The target was bacterial translation initiation factor IF-3.

Target sequence: MALAKRSYKKENKQPINKFIKADKVRLISSSGEQLGIQSLDEALSIAKKESLDLVQLNDDKQTPVCKLMNYGKHLFDKKKQKSASKKKQKKTQVKEVKFRPGTEENDYQIKLKKITKFLGEGDKAKITMRFRGREMAHQNIGFELLKRVEEDLIGVGAVEQAPLSEGRQLVMLLSPSKTK

Starting minibinder sequence: GKRILSKEDLRELEEIFDEVVREYENYEENHDLEDEEDRDVYDSYYSLIVVINRILFLDKIEDEVISWLLEMIEEIEWAMGERLYRRIRRFLLQ

Here is the predicted structure of the unmutated complex.
Amino acid sequence: MALAKRSYKKENKQPINKFIKADKVRLISSSGEQLGIQSLDEALSIAKKESLDLVQLNDDKQTPVCKLMNYGKHLFDKKKQKSASKKKQKKTQVKEVKFRPGTEENDYQIKLKKITKFLGEGDKAKITMRFRGREMAHQNIGFELLKRVEEDLIGVGAVEQAPLSEGRQLVMLLSPSKTK
Amino acid sequence: GKRILSKEDLRELEEIFDEVVREYENYEENHDLEDEEDRDVYDSYYSLIVVINRILFLDKIEDEVISWLLEMIEEIEWAMGERLYRRIRRFLLQ
Repeated sequence: MALAKRSYKKENKQPINKFIKADKVRLISSSGEQLGIQSLDEALSIAKKESLDLVQLNDDKQTPVCKLMNYGKHLFDKKKQKSASKKKQKKTQVKEVKFRPGTEENDYQIKLKKITKFLGEGDKAKITMRFRGREMAHQNIGFELLKRVEEDLIGVGAVEQAPLSEGRQLVMLLSPSKTK
Repeated sequence: GKRILSKEDLRELEEIFDEVVREYENYEENHDLEDEEDRDVYDSYYSLIVVINRILFLDKIEDEVISWLLEMIEEIEWAMGERLYRRIRRFLLQ
């Protein structure tokens, strides 16, 4: 089964403060009161005086609607709540980590740390590598990369399923090392 | 409490900001944001950008914000570039 690479749409990241590209904005206060149309510089001055961020709420390029809010605290609080919810779940999960045949060393190390984190939390790691186009001629490189992953994780995880070719991809399954 | 940032602090923080943006953009290009863990790291980079941008906008940093940033980078230390992580941590703890 081929997963559509673009099925995830990037969450719209709202322009804030200096990243707002407009001469004038329709300003909304932190309490939701409309303060009318003001220049960007005036709106930024108000935001700075109130120690708030100026956050663009819509896509209007001429006179966007902008609100005064502590956007950073909002994002931090959301992250903190999400982390707490994850801790309450005590289900063993299988987490997928995807490699490419040409994974660069920095990305390899990040992915290796990710696998180590999953195994340390008691989850299994499903390692997949999909080959595309000309990469199919170099599948031996994929097996060598997965062997490296296994060797780099000695003591952290155990191979539950050795690397197997499944169509256009290689799949390996790792489980946490058991405490003796 | 509040820490007022010197010219040197602001210059350092601007360099940190640029590095965070570069890692943020690199993460988007090299990872699958359909994966929940990759998306969590990506969103954490965005939160760092937002908070640091505010600090640069205000020229000051509150003790609560220092604590938030420390927690944030500790949670994604495993995915963050080691030099950037140490640079941010050193800046916050000075």

Every structure and every effect on binding described here was predicted by computation, not measured.

## Trial 1

Mutating D to V at position 35, in a binder loop, left predicted binding about the same. The starting design could not be placed reliably on the target, and the new valine found no consistent partner. The starting design remained the running best.

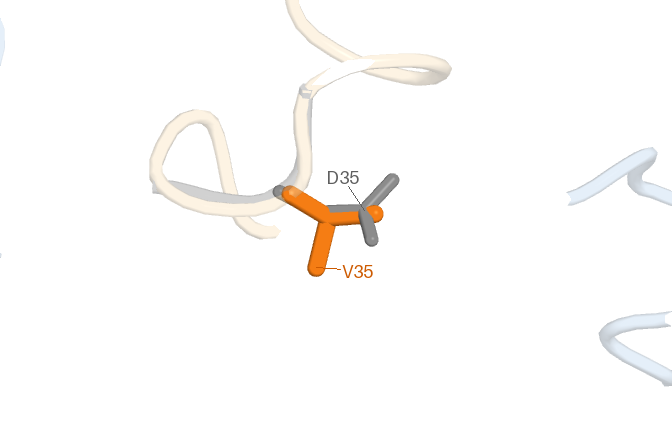
D to V at position 35, with the old side chain gray and the new one orange; target residues, blue in close-ups, are too distant to appear here. Only one of the repeated predictions is pictured each time, with dashes for its possible hydrogen bonds; the text follows the consensus of the predictions, so the two can differ.

## Trial 2

The mutation L to K at position 33, in the same loop, was predicted to impair binding. A hydrophobic side chain became a positive one, but neither design had a dependable binding mode, so no contact could explain the loss.

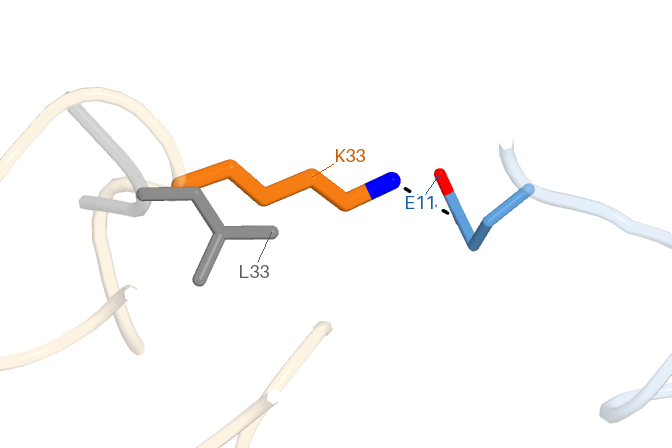
L to K at position 33, with target E11.

## Trial 3

E to R at position 37, S to Y at position 47, F to A at position 57 and E to F at position 75 together gave a poorer predicted binder. The first three lay in binder helix 2 and the fourth in helix 3. Losing two acids may have suited the lysine-rich target badly, but the placement was uncertain and no mutation could be singled out.

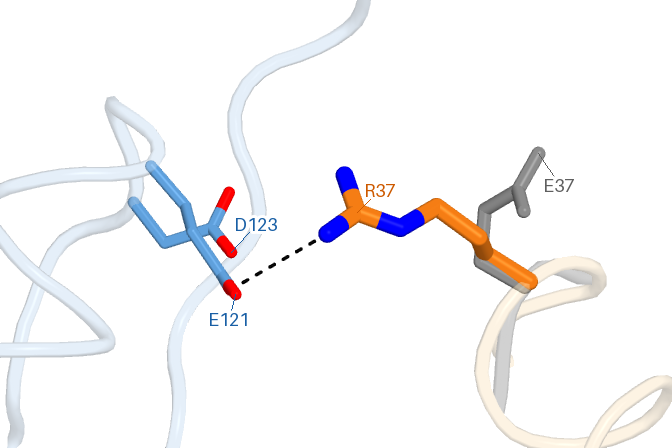
E to R at position 37, with target E121 and D123.

## Trial 4

With D to K at position 38 and D to E at position 40, both in helix 2, predicted binding was weaker. The first reversed a charge, whereas the second only lengthened an acid. Chemistry made the reversal the likelier cause, although there was no trustworthy complex to confirm it.

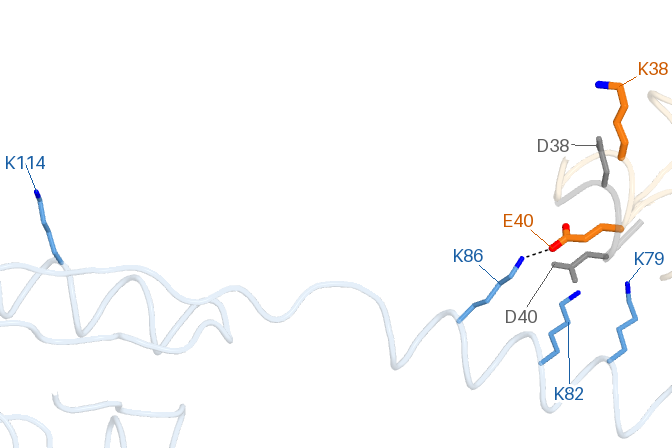
D to K at position 38 and D to E at position 40, with target K79, K82, K86 and K114.

## Trial 5

Combining D to R at position 35, E to M at position 37, S to K at position 47 and E to D at position 64 weakened predicted binding. These mutations, spread over the loop and helices 2 and 3, made the binder less negative. How it sat on the target remained unresolved.

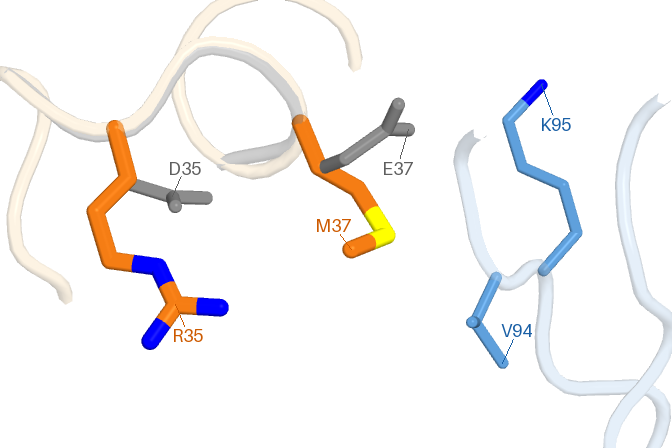
D to R at position 35 and E to M at position 37, with target V94 and K95.

## Trial 6

D to N at position 40 and F to Y at position 57 were jointly predicted to impair binding. Helix 2 lost a negative charge and gained a hydroxyl on an aromatic ring. With the interface undefined, neither change could be tied to the result.

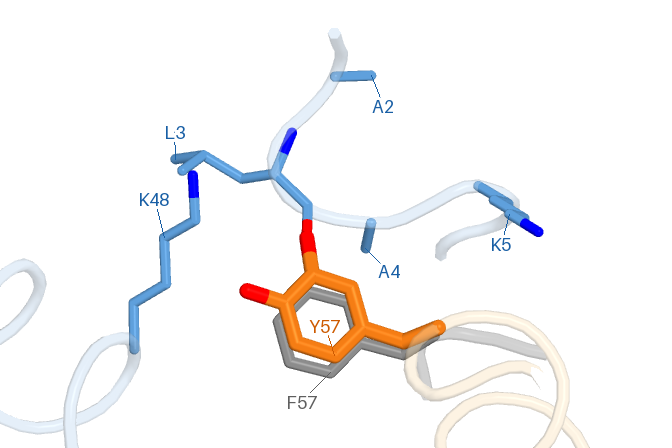
F to Y at position 57, with target A2, L3, A4, K5 and K48.

## Trial 7

Changing L to P at position 58 produced a poorer predicted binder. No reliable contacts were available, but proline lacks the backbone amide hydrogen used in helical hydrogen bonds and may have disturbed the end of helix 2.

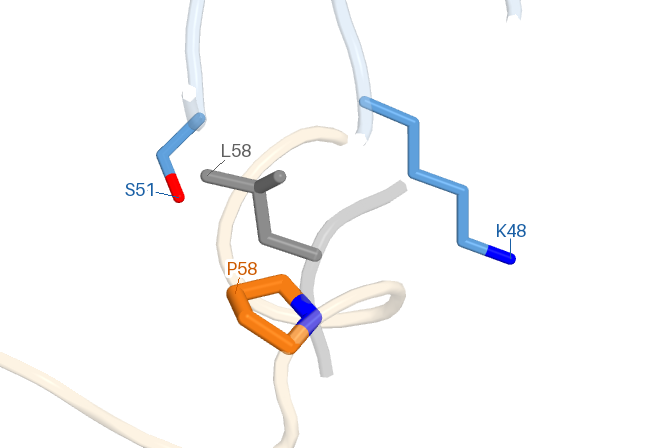
L to P at position 58, with target K48 and S51.

## Trial 8

Predicted binding was weaker after E to I at position 37 and D to Q at position 40. Each removed a negative charge from helix 2. Reduced attraction to target lysines was plausible, though the binder's position was too uncertain to show it.

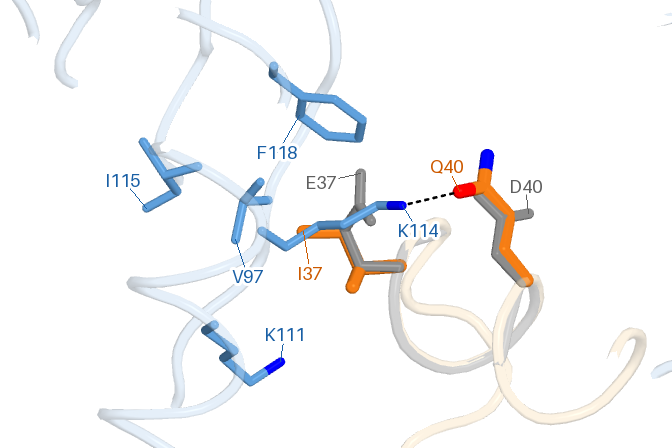
E to I at position 37 and D to Q at position 40, with target V97, K111, K114, I115 and F118.

## Trial 9

The mutation N to Y at position 30 made little difference to predicted binding. A large aromatic side chain at the end of helix 1 did not settle the binder into a clear orientation, and it was not kept.

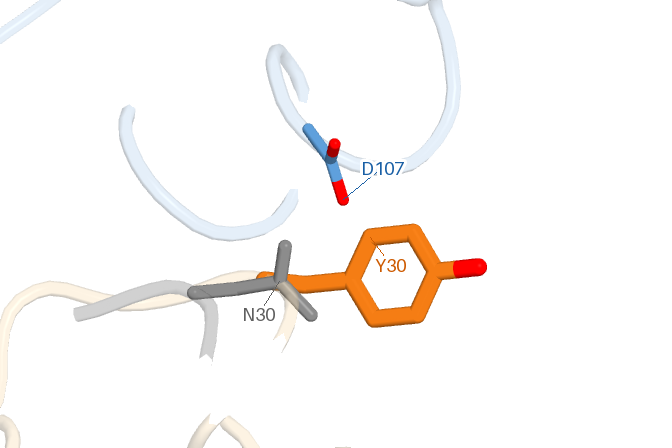
N to Y at position 30, with target D107.

## Trial 10

Y to Q at position 24 and D to Y at position 40 gave weaker predicted binding. Helix 1 lost an aromatic ring, and helix 2 gained one in place of an acid. The modelled complexes were too doubtful to say which mattered.

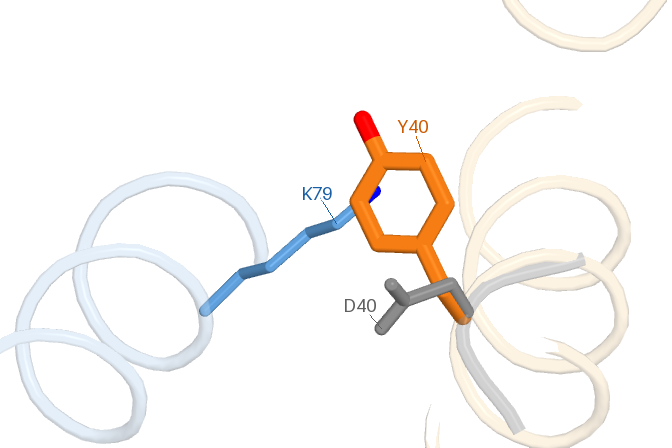
D to Y at position 40, with target K79.

## Trial 11

On its own, E to K at position 36 was predicted to impair binding. This charge reversal in helix 2 may have introduced repulsion from target lysines, although no contacts could be assigned. The starting design was still the running best.

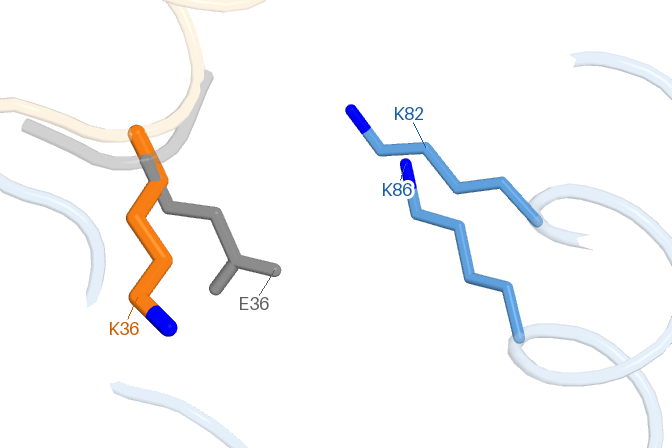
E to K at position 36, with target K82 and K86.

## Trial 12

The mutation S to I at position 47, in helix 2, was predicted to improve binding. Whereas the serine design had no well-defined placement, the new design rested I47 against target L75. Replacing a small polar side chain with a branched hydrocarbon probably provided a hydrophobic anchor on that target helix.

Tyrosine and lysine had appeared here in poorer predicted binders, but only alongside other mutations, so their own effects were unknown. The I47 design became the running best.

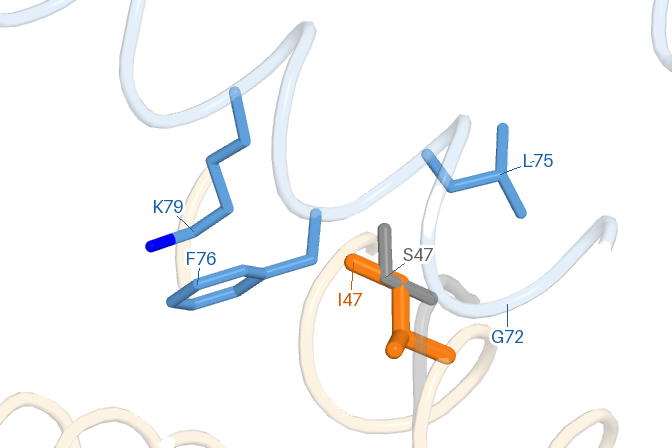
S to I at position 47, with target G72, L75, F76 and K79.

## Trial 13

S to T at position 44, L to I at position 48, L to I at position 58 and W to M at position 68 together gave a better predicted binder. In helix 2, S44 had only grazed target K79, while T44, with its extra methyl group, packed against it. Position 48 had no consistent target contact in either form, and I58 lay against target S51 as L58 had. In helix 3, the slimmer M68 kept tryptophan's contacts with target K73 and F76 but not with G72.

Elsewhere, binder R54 gained contact with target N70, and binder D40 lost its salt bridge to target K79. A closer fit may have outweighed that loss, but no single mutation could take the credit. All four entered the running best.

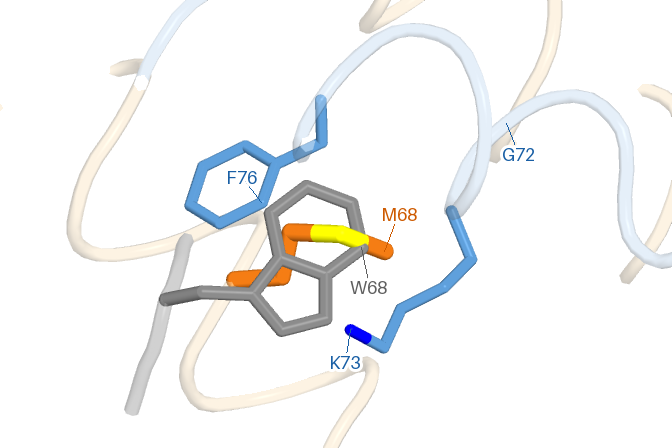
W to M at position 68, with target G72, K73 and F76.

## Trial 14

Changing E to R at position 28, in helix 1, left predicted binding essentially unchanged. A salt bridge to target K10 gave way to two positive charges close together. Binder Y24 also gained contact with target S7, and binder R39 approached the like-charged target K13. These contacts did not readily explain the tie, which suggested that the original bridge contributed little. The mutation was not retained.

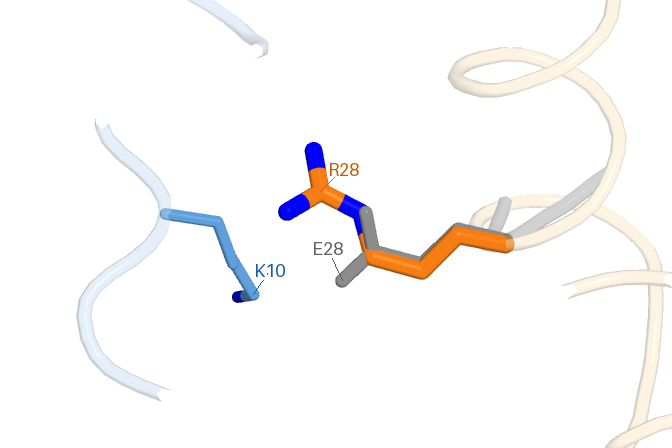
E to R at position 28, with target K10.

## Trial 15

With E to K at position 28 and K to Q at position 60, predicted binding roughly matched that of the running best. K28 formed a salt bridge with target E11 in place of glutamate's bridge to target K10, and binder Y42 gained a hydrogen bond to the same E11. Position 60, in a short strand, only brushed target S51 before and after. One charge pair may simply have replaced another, and neither mutation was kept.

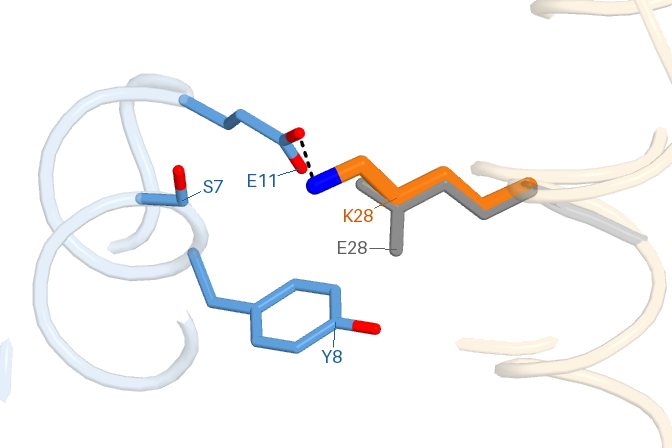
E to K at position 28, with target S7, Y8 and E11.

## Trial 16

E to F at position 36 and R to H at position 39, both in helix 2, yielded a poorer predicted binder. F36 still touched target K86 but could not form the salt bridge that E36 had made. Position 39 had no stable partner in either design. The binder also shifted, restoring the bridge from its D40 to target K79 and separating its R54 from target N70.

Together with trial 11, this suggested a preference for an acid at position 36, although an effect of the histidine could not be excluded.

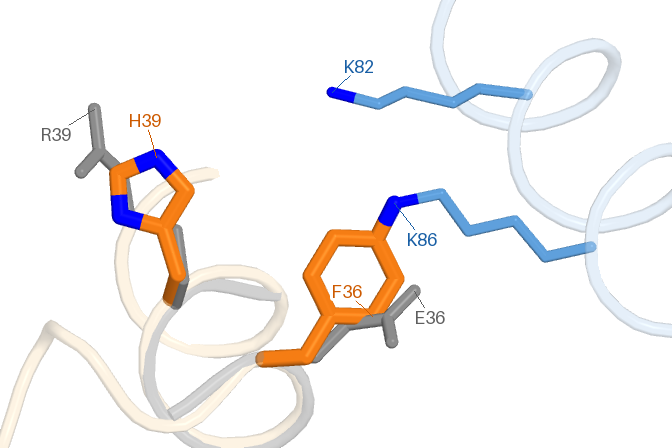
E to F at position 36 and R to H at position 39, with target K82 and K86.

## Trial 17

H to F at position 31 and V to A at position 65 made predicted binding stronger. In the binder loop, H31 had made no lasting contact, whereas F31 lay against target D107, I110 and K111. Its nonpolar ring probably suited the isoleucine and the hydrocarbon portions of the charged side chains. Binder Y24 also gained a hydrogen bond to target K13.

Position 65, in helix 3, did not engage the target in either form. The contacts therefore pointed to F31, though the two mutations were never tested separately. Both were carried into the running best.

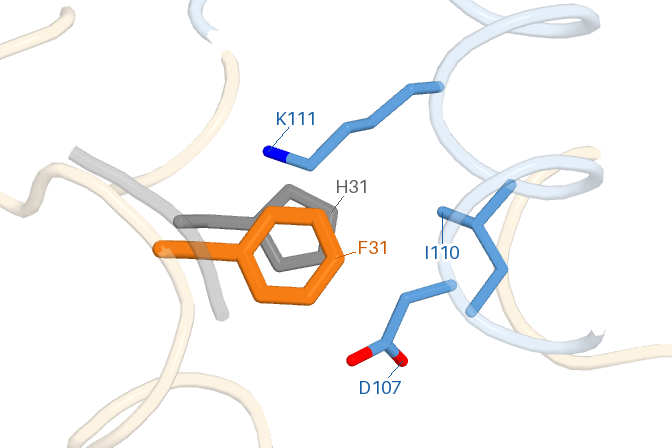
H to F at position 31, with target D107, I110 and K111.

## Trial 18

N to E at position 26 and R to L at position 39 had no appreciable effect on predicted binding. In helix 1, E26 lost the hydrogen bond that N26 had made to target D107. In helix 2, L39 leaned on target Y8 just as R39 did in the running best.

Binder F31 gained packing and a backbone hydrogen bond with target K5, and binder L33 reached target A4, but binder V50 parted from target L75. The gains and losses may have cancelled, and the running best stayed as it was.

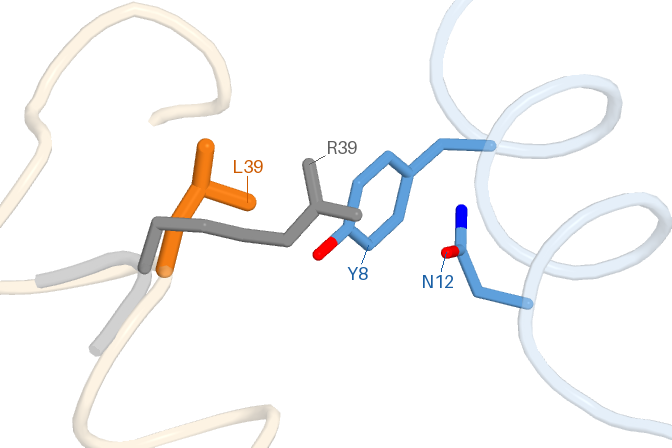
R to L at position 39, with target Y8 and N12.

## The resulting design

The best design overall came from trial 17 and differed from the start by F31, T44, I47, I48, I58, A65 and M68. It was a far better predicted binder than the starting design, and its interface was modelled with confidence.

Final sequence: GKRILSKEDLRELEEIFDEVVREYENYEENFDLEDEEDRDVYDTYYIIIVVINRILFIDKIEDEAISMLLEMIEEIEWAMGERLYRRIRRFLLQ

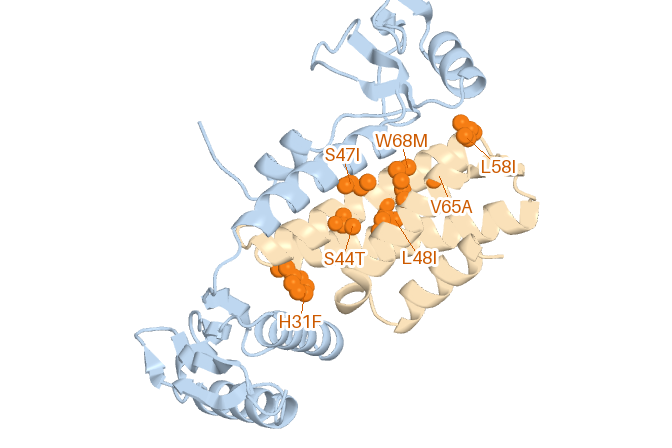
The whole final complex, with the target pale blue, the binder pale orange and the side chains that differ from the start shown as orange spheres.

## What the predictions favored

The predictions favored a nonpolar binder surface against the target helix bearing G72, L75 and F76. Isoleucine at binder position 47 had the clearest support, being the only mutation that improved predicted binding alone. Binder V50, V51, M68 and M72 extended this patch, and T44 met target K79. Further along helix 2, binder F57 covered target N17, L44, A47 and K48, while binder N53 and R54 supplied hydrogen bonds. Aromatic side chains also appeared to suit binder position 31, against target I110, and position 24, against target K13.

Around these contacts, the predictions favored acids facing target lysines. In the final model, binder E36 paired with target K86, D32 with K98, D35 and D38 with K114, E37 with K117, E64 with K73, E71 with K80, and E75 with K79. Not every salt bridge seemed necessary, since binder position 28 tolerated either charge.

The changes to avoid, on these predictions, were loss of the acid at binder position 36, lysine at position 33 and proline at position 58. Removing the acids at positions 37 and 38 also accompanied weaker predicted binding, although that evidence came only from combined mutations in designs of uncertain placement.